# Shaping a minibinder against WhiB

How does a small protein grip a surface where aromatic rings lie among charges of both signs? It must cover the rings while finding partners for the charged groups around them. This is the problem posed by WhiB, a transcriptional regulator from Streptomycetaceae. All structures and binding outcomes here come from computation, not experiment.

Target: MSATTPPTPEPLFRTLGDQSWKDTGSCRRHTDPDLWFPEGEGTEFTDRINRAKAICHWCPVRSTCLDASLEEGDRWGIRGGVTEKERKPLRRNRYRRLDPARVAAALTGRRIHLTMPEQRAVALQATIARIPVARIALLLDCEPERVLRLLRETRSKPRRKTRPPIVVPRTEAA

Starting binder, 74 residues: MSEEELKKRAERKFAQYLRFYSEETLEEVVELIRKIKDKESAIKLIKRFKEKAGKDKNALRQLERLEKEWKKKQ

A model of the two together, with the target as the first chain:
Amino acid sequence: MSATTPPTPEPLFRTLGDQSWKDTGSCRRHTDPDLWFPEGEGTEFTDRINRAKAICHWCPVRSTCLDASLEEGDRWGIRGGVTEKERKPLRRNRYRRLDPARVAAALTGRRIHLTMPEQRAVALQATIARIPVARIALLLDCEPERVLRLLRETRSKPRRKTRPPIVVPRTEAA
Amino acid sequence: MSEEELKKRAERKFAQYLRFYSEETLEEVVELIRKIKDKESAIKLIKRFKEKAGKDKNALRQLERLEKEWKKKQ
């Protein structure tokens, strides 16, 4: 341990799989947990959604809940005041995120959520640093064959017409 | 109810369980899986739920028991 230097604050990213924040959620104490899993149609359906959103509005972990739902690919229920339907385009946009702070954190071994562009960036940067494929697979929590595929895709399709990744500011992501 | 709809309902109900950890909700998930007719589909769904359960020992125990029941079926 190099404890003689003051620690530099690390970017705040949740550890992959951390659920400890849930205990302070406002919906935890509610008598009708189905309120966040509304079904049906019409005014009753809309009224239930609005009631759940109102409770989520004051929830101390509202933004964390939404962010976690996007990381988990959670398609179900109202999370952070955002409905199943409203979250669908947000999940689609996440495929484009390329956050350099997340790439750097993952390269140090942090177990955090990474998008596909971020996984490619980790694999590429680790290869440039001469990290063996087996260790890159451990950093990405995947099989070595997936690392090789990520690297092939980076090299072999320079003219693929995908839009550039969206760089997300850290304060917006947290 | 079609098998696709059964799987979707089970997925939604399991997400509800993972949020609130109600034993009643977990029992509903198990019953929905039991209604699936295709053995491979049921086992595949159970395995996916086991992955999502993480360190939840109660959910893992119930899902492993259910998986064993399905593997014994013709």

The binder presents its first helix to WhiB. Each variant is made from, and compared with, the running best, initially the starting design.

## Q16K and R19N

Binder Q16 hydrogen-bonds to target D34 and rests on F37. Binder R19 lies against target W36, F37 and R79 and bonds to the I78 backbone. What happens with lysine and asparagine here?

Prediction: The variant underperforms in silico. K16 forms a salt bridge with target D34, but N19, though bonded to target R28 and R79, leaves the rings and I78. The shorter side chain probably costs more than the bridge returns.

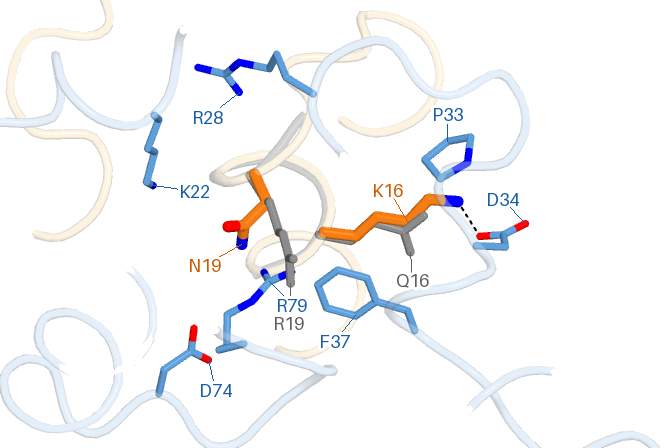
R19N and Q16K near target D34, F37 and R79, with old side chains gray, new ones orange and target residues blue. Dashes in these pictures mark polar contacts in a single prediction; the text counts only contacts that most of the models share.

## K8R and A15R

Binder K8 and A15 both touch target W76. What do two arginines do?

Prediction: Binding is essentially unchanged, and neither mutation is kept. R15 still contacts the target tryptophan, while R8 finds no steady partner. Position 15 apparently has room for a long side chain.

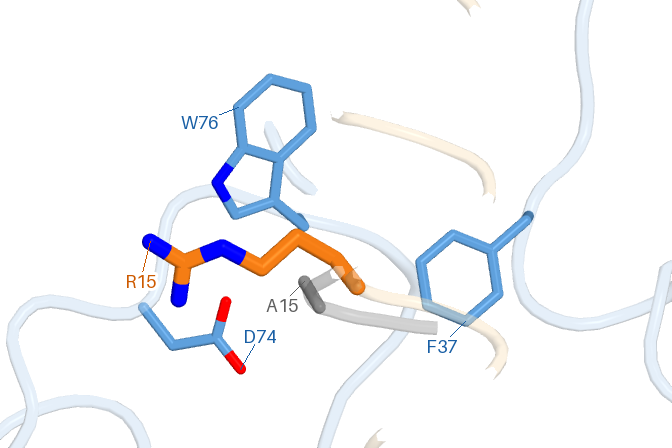
A15R beside target F37, D74 and W76.

## K8N, R12W, L18K and R19K

Binder R12 lies on target F37 and W76, bonds to their neighbouring backbone at F37 and P38, and pairs with E39 and E84. Binder K8 touches W76, L18's backbone bonds to target K22, and R19 spans target W36, F37 and R79. What if all four change?

Prediction: The effect is strongly negative, and no reliable binding arrangement emerges. Tryptophan cannot form R12's salt bridges, a plausible cause among several.

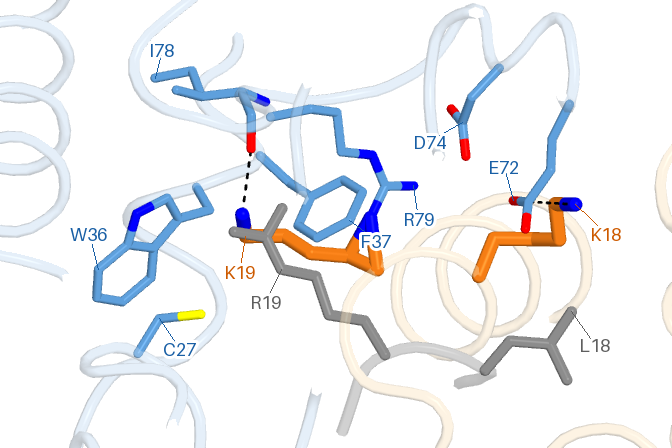
R19K and L18K with target W36, F37, E72 and R79.

## A15M and F20R

Binder A15 touches target W76, and F20 nestles against target C27, P33 and F37. How do methionine and arginine compare?

Prediction: This is expected to be a much weaker binder. M15 reaches both target F37 and W76, but R20 gives up C27 and F37, keeping P33 and bonding to the H30 backbone. A charged group likely suits this nonpolar patch poorly.

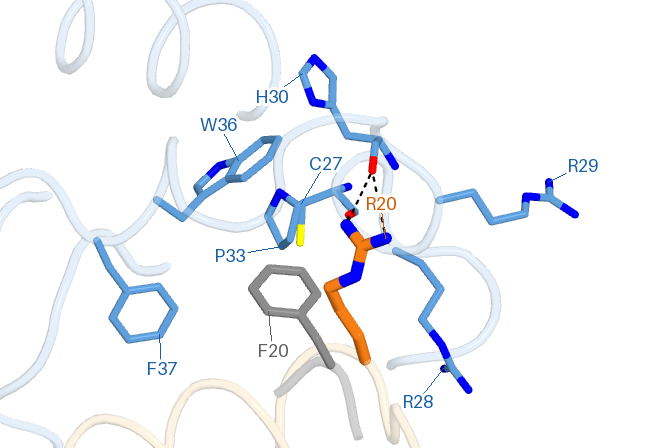
F20R among target C27, H30, P33 and F37.

## R12I and L18P

Binder R12 links the target's rings and glutamates, while L18 bonds through its backbone to target K22. What follows from isoleucine and proline?

Prediction: The variant underperforms badly in silico and cannot be placed with confidence. Isoleucine has no charge and proline can distort a helix, so either could be responsible.

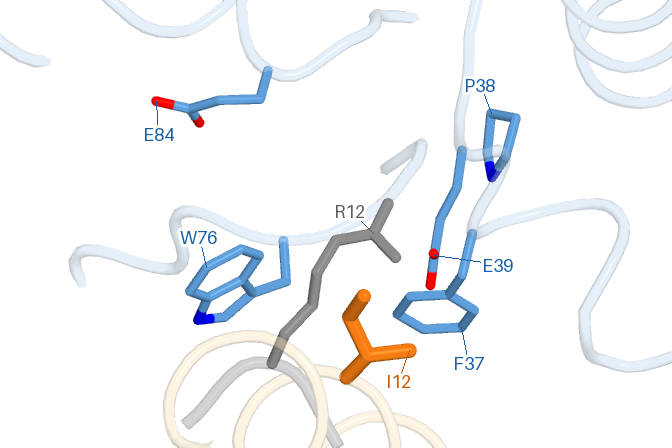
R12I near target F37, E39, W76 and E84.

## K8Y, E11K, R12E and Y21L

Binder K8 and E11 touch target W76, E11 pairs with target R75, and R12 with E39 and E84. Binder Y21 only grazes target K22 and R28. What does this set, with its two charge reversals, do?

Prediction: Its effect is sharply negative, leaving the binder's position uncertain. Both reversals would bring like charges together, so repulsion is a reasonable inference.

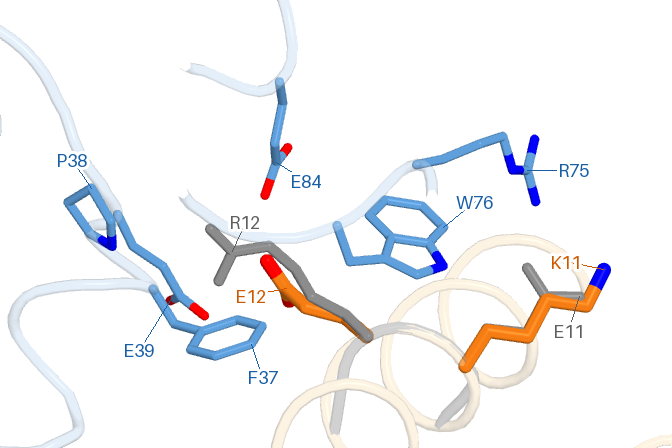
R12E and E11K, overlaid on the earlier design's pose, with target E39, R75 and E84.

## E11P and F20Y

Binder E11 contacts target R75 and W76, and F20 contacts target C27, P33 and F37. How do a proline and an added hydroxyl fare?

Prediction: A weaker binder is expected. P11 keeps target W76 but loses the salt bridge, and Y20 trades target F37 for R28. Helix strain or poorer ring packing could explain it.

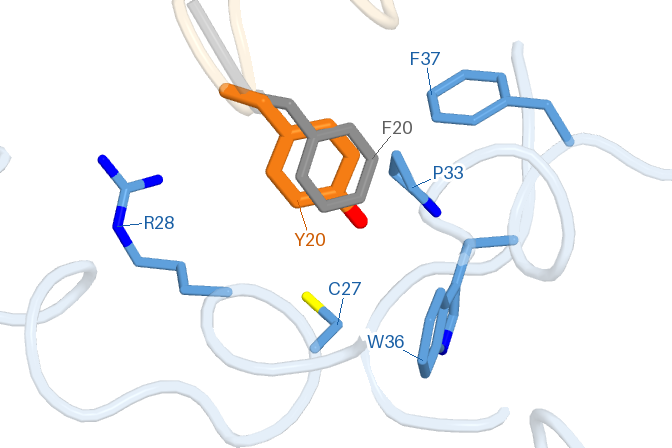
F20Y beside target C27, R28, P33 and F37.

## R12K, Q16S, L18F and F20H

Binder R12, Q16 and F20 all touch target F37, while L18 bonds to target K22. What happens when all are replaced, with position 12 still positive?

Prediction: The variant falls far behind in silico, with no dependable model of the complex. Lysine lacks arginine's flat, multiply hydrogen-bonding tip, though the other mutations may matter as much.

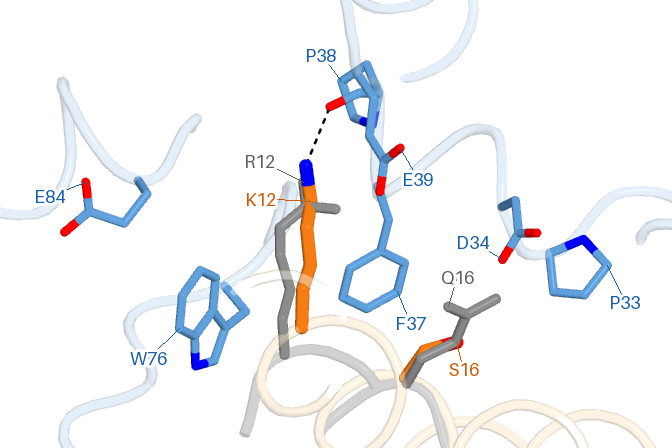
R12K and Q16S with target D34, F37, E39 and E84.

## E4K, K8E, Q16K and K52R

Binder E4 and K52 have no steady target contact, K8 touches target W76, and Q16 meets target D34 and F37. What comes of rearranging these charges?

Prediction: The effect is positive, and all four mutations enter the running best. E8 pairs with target R75 and K16 with D34, each keeping its ring contact. K4 stays free, and R52 merely brushes target E72. Charge matching probably helps, now with binder R19 intact, but no mutation is isolated.

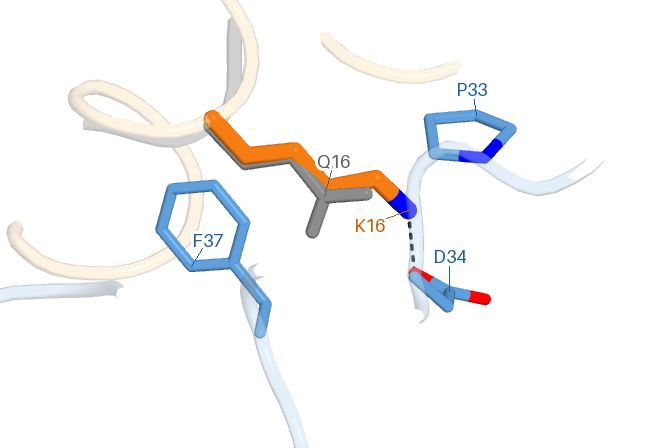
Q16K beside target P33, D34 and F37.

## R12H, K16Q, R19L and F20H

Binder R12 and K16 pair with target acids, and R19 and F20 cover target W36 and F37. How do four largely uncharged replacements behave?

Prediction: Much weaker binding is expected. H12, Q16 and L19 still touch target F37, but the salt bridges from 12 and 16 vanish, and H20 retains only target P33. Touching the rings seems insufficient by itself.

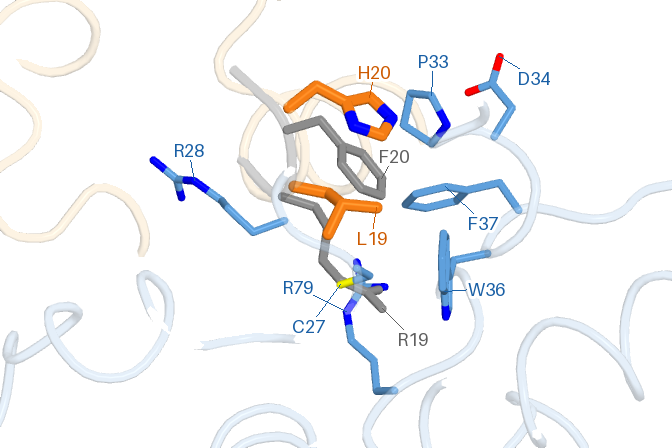
R19L and F20H near target C27, P33, W36 and F37.

## A15S and R19N

Binder A15 now touches target F37 and W76, while R19 reaches target W36, F37, I78 and R79. What do small polar residues offer?

Prediction: The effect is negative. S15 bonds to target D74 but leaves W76, and N19 makes only glancing contact. Again, asparagine looks too short to replace arginine.

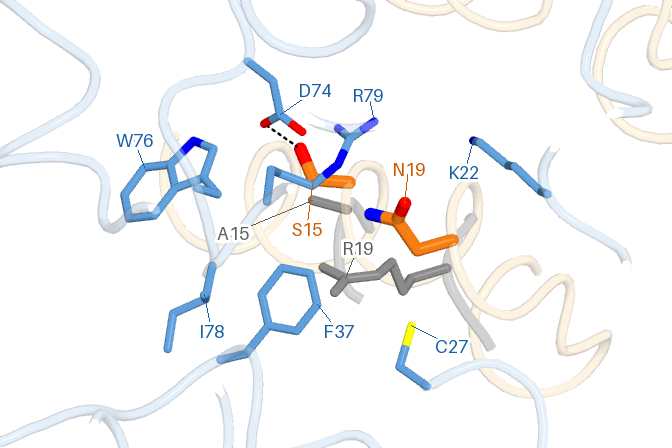
R19N and A15S with target F37, D74, W76 and R79.

## E8G, R12K, K16R and R19K

Binder E8, R12 and K16 form salt bridges to WhiB, and R19 bonds to the target's I78 backbone. What if glycine enters and the basic residues swap types?

Prediction: The variant underperforms by a wide margin in silico, and its placement is unresolved. Arginine's shape may matter beyond its charge, although glycine also removes a bridge and may loosen the helix.

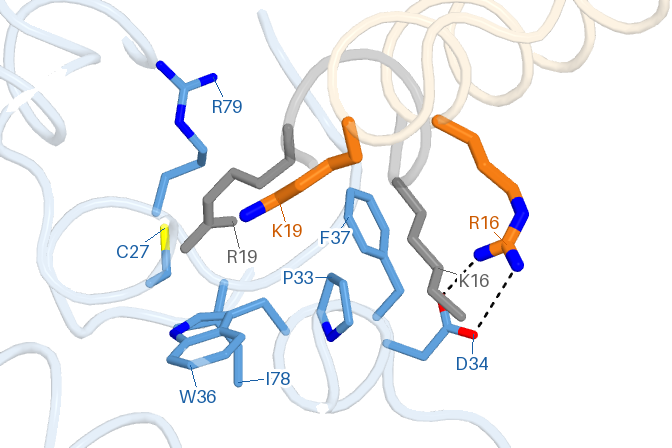
R19K and K16R near target D34, W36, F37 and I78.

## E8L, A15S, L18Q and F20M

Binder E8 pairs with target R75, A15 touches F37 and W76, L18 bonds to target K22, and F20 fills the patch around target P33. How does this quartet of mutations fare?

Prediction: It is expected to bind more weakly. L8 loses the bridge, S15 exchanges target W76 for D74, Q18 loses the backbone bond, and M20 keeps only target P33. These losses plausibly add up.

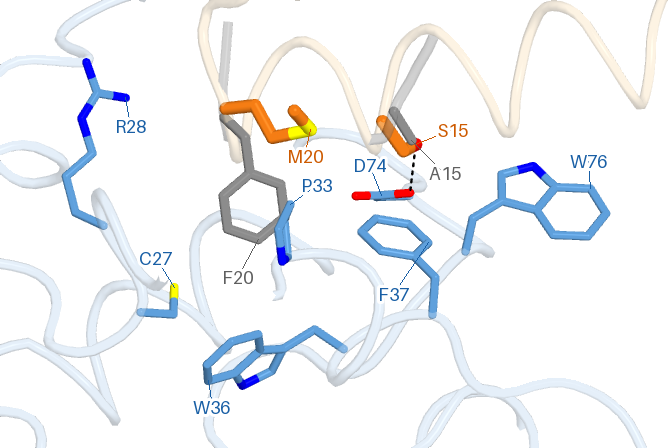
F20M and A15S with target P33, F37, D74 and W76.

## S22K and F49L

Neither binder S22, in a loop, nor F49, in the third helix, steadily contacts the target. What does changing them do?

Prediction: The variant outperforms the running best in silico and replaces it. Binder K22 skims target P33, L49 stays off the interface, and binder R52 gains a bond to the target's E72 backbone. The helices may settle differently, but the contacts do not clearly explain the gain.

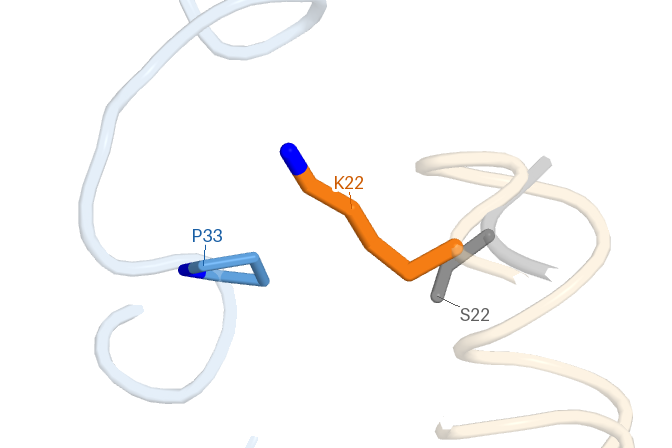
S22K beside target P33.

## E11F, K16V, L18W and F20I

Binder E11 touches target W76, K16 pairs with D34, L18 bonds to target K22, and F20 contacts target C27, P33, W36 and F37. What does a more hydrophobic face achieve?

Prediction: The effect is strongly negative. The binder shifts, and W18 reaches target Q19 and E72, but binder E8 and V16 lack the former salt bridges and I20 leaves both target rings. The new contacts apparently cannot compensate.

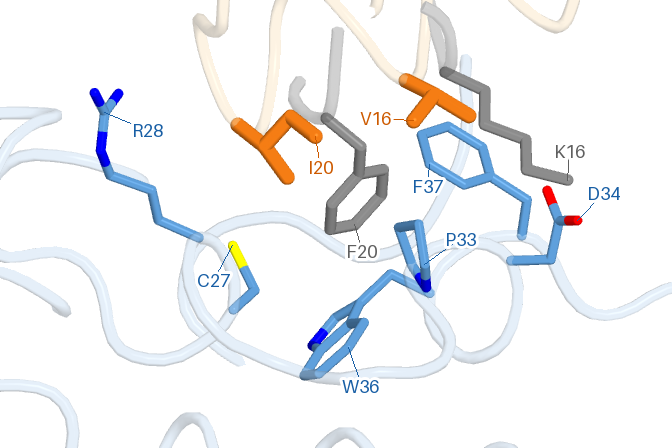
F20I and K16V with target P33, D34, W36 and F37.

## What WhiB asks of a binder

The best design carries E4K, K8E, Q16K, S22K, F49L and K52R. It is expected to bind more strongly than the start, and its interface is modelled with confidence.

Final binder: MSEKELKERAERKFAKYLRFYKEETLEEVVELIRKIKDKESAIKLIKRLKERAGKDKNALRQLERLEKEWKKKQ

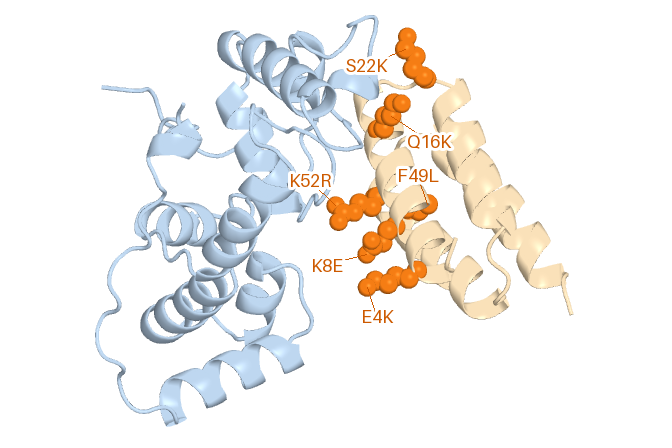
The final complex, with the target pale blue, the binder pale orange and side chains that differ from the start as orange spheres.

The predictions favor a helix that covers target W36, F37 and W76 while matching the surrounding charges. Arginine at binder position 12 joins two of those rings to target E39 and E84. Arginine at 19 reaches target W36 and the I78 backbone despite the like charge of R79, and phenylalanine at 20 fills the nonpolar patch. Every variant replacing one of these three underperforms, though always alongside other mutations.

Around this core, the predictions favor glutamate at 8 facing target R75, lysine at 16 facing D34, and a side chain at 15, such as alanine, that keeps contact with W76. They disfavor proline or glycine in the binding helix, charges that clash with the target's, and trading salt bridges for hydrophobic contact alone.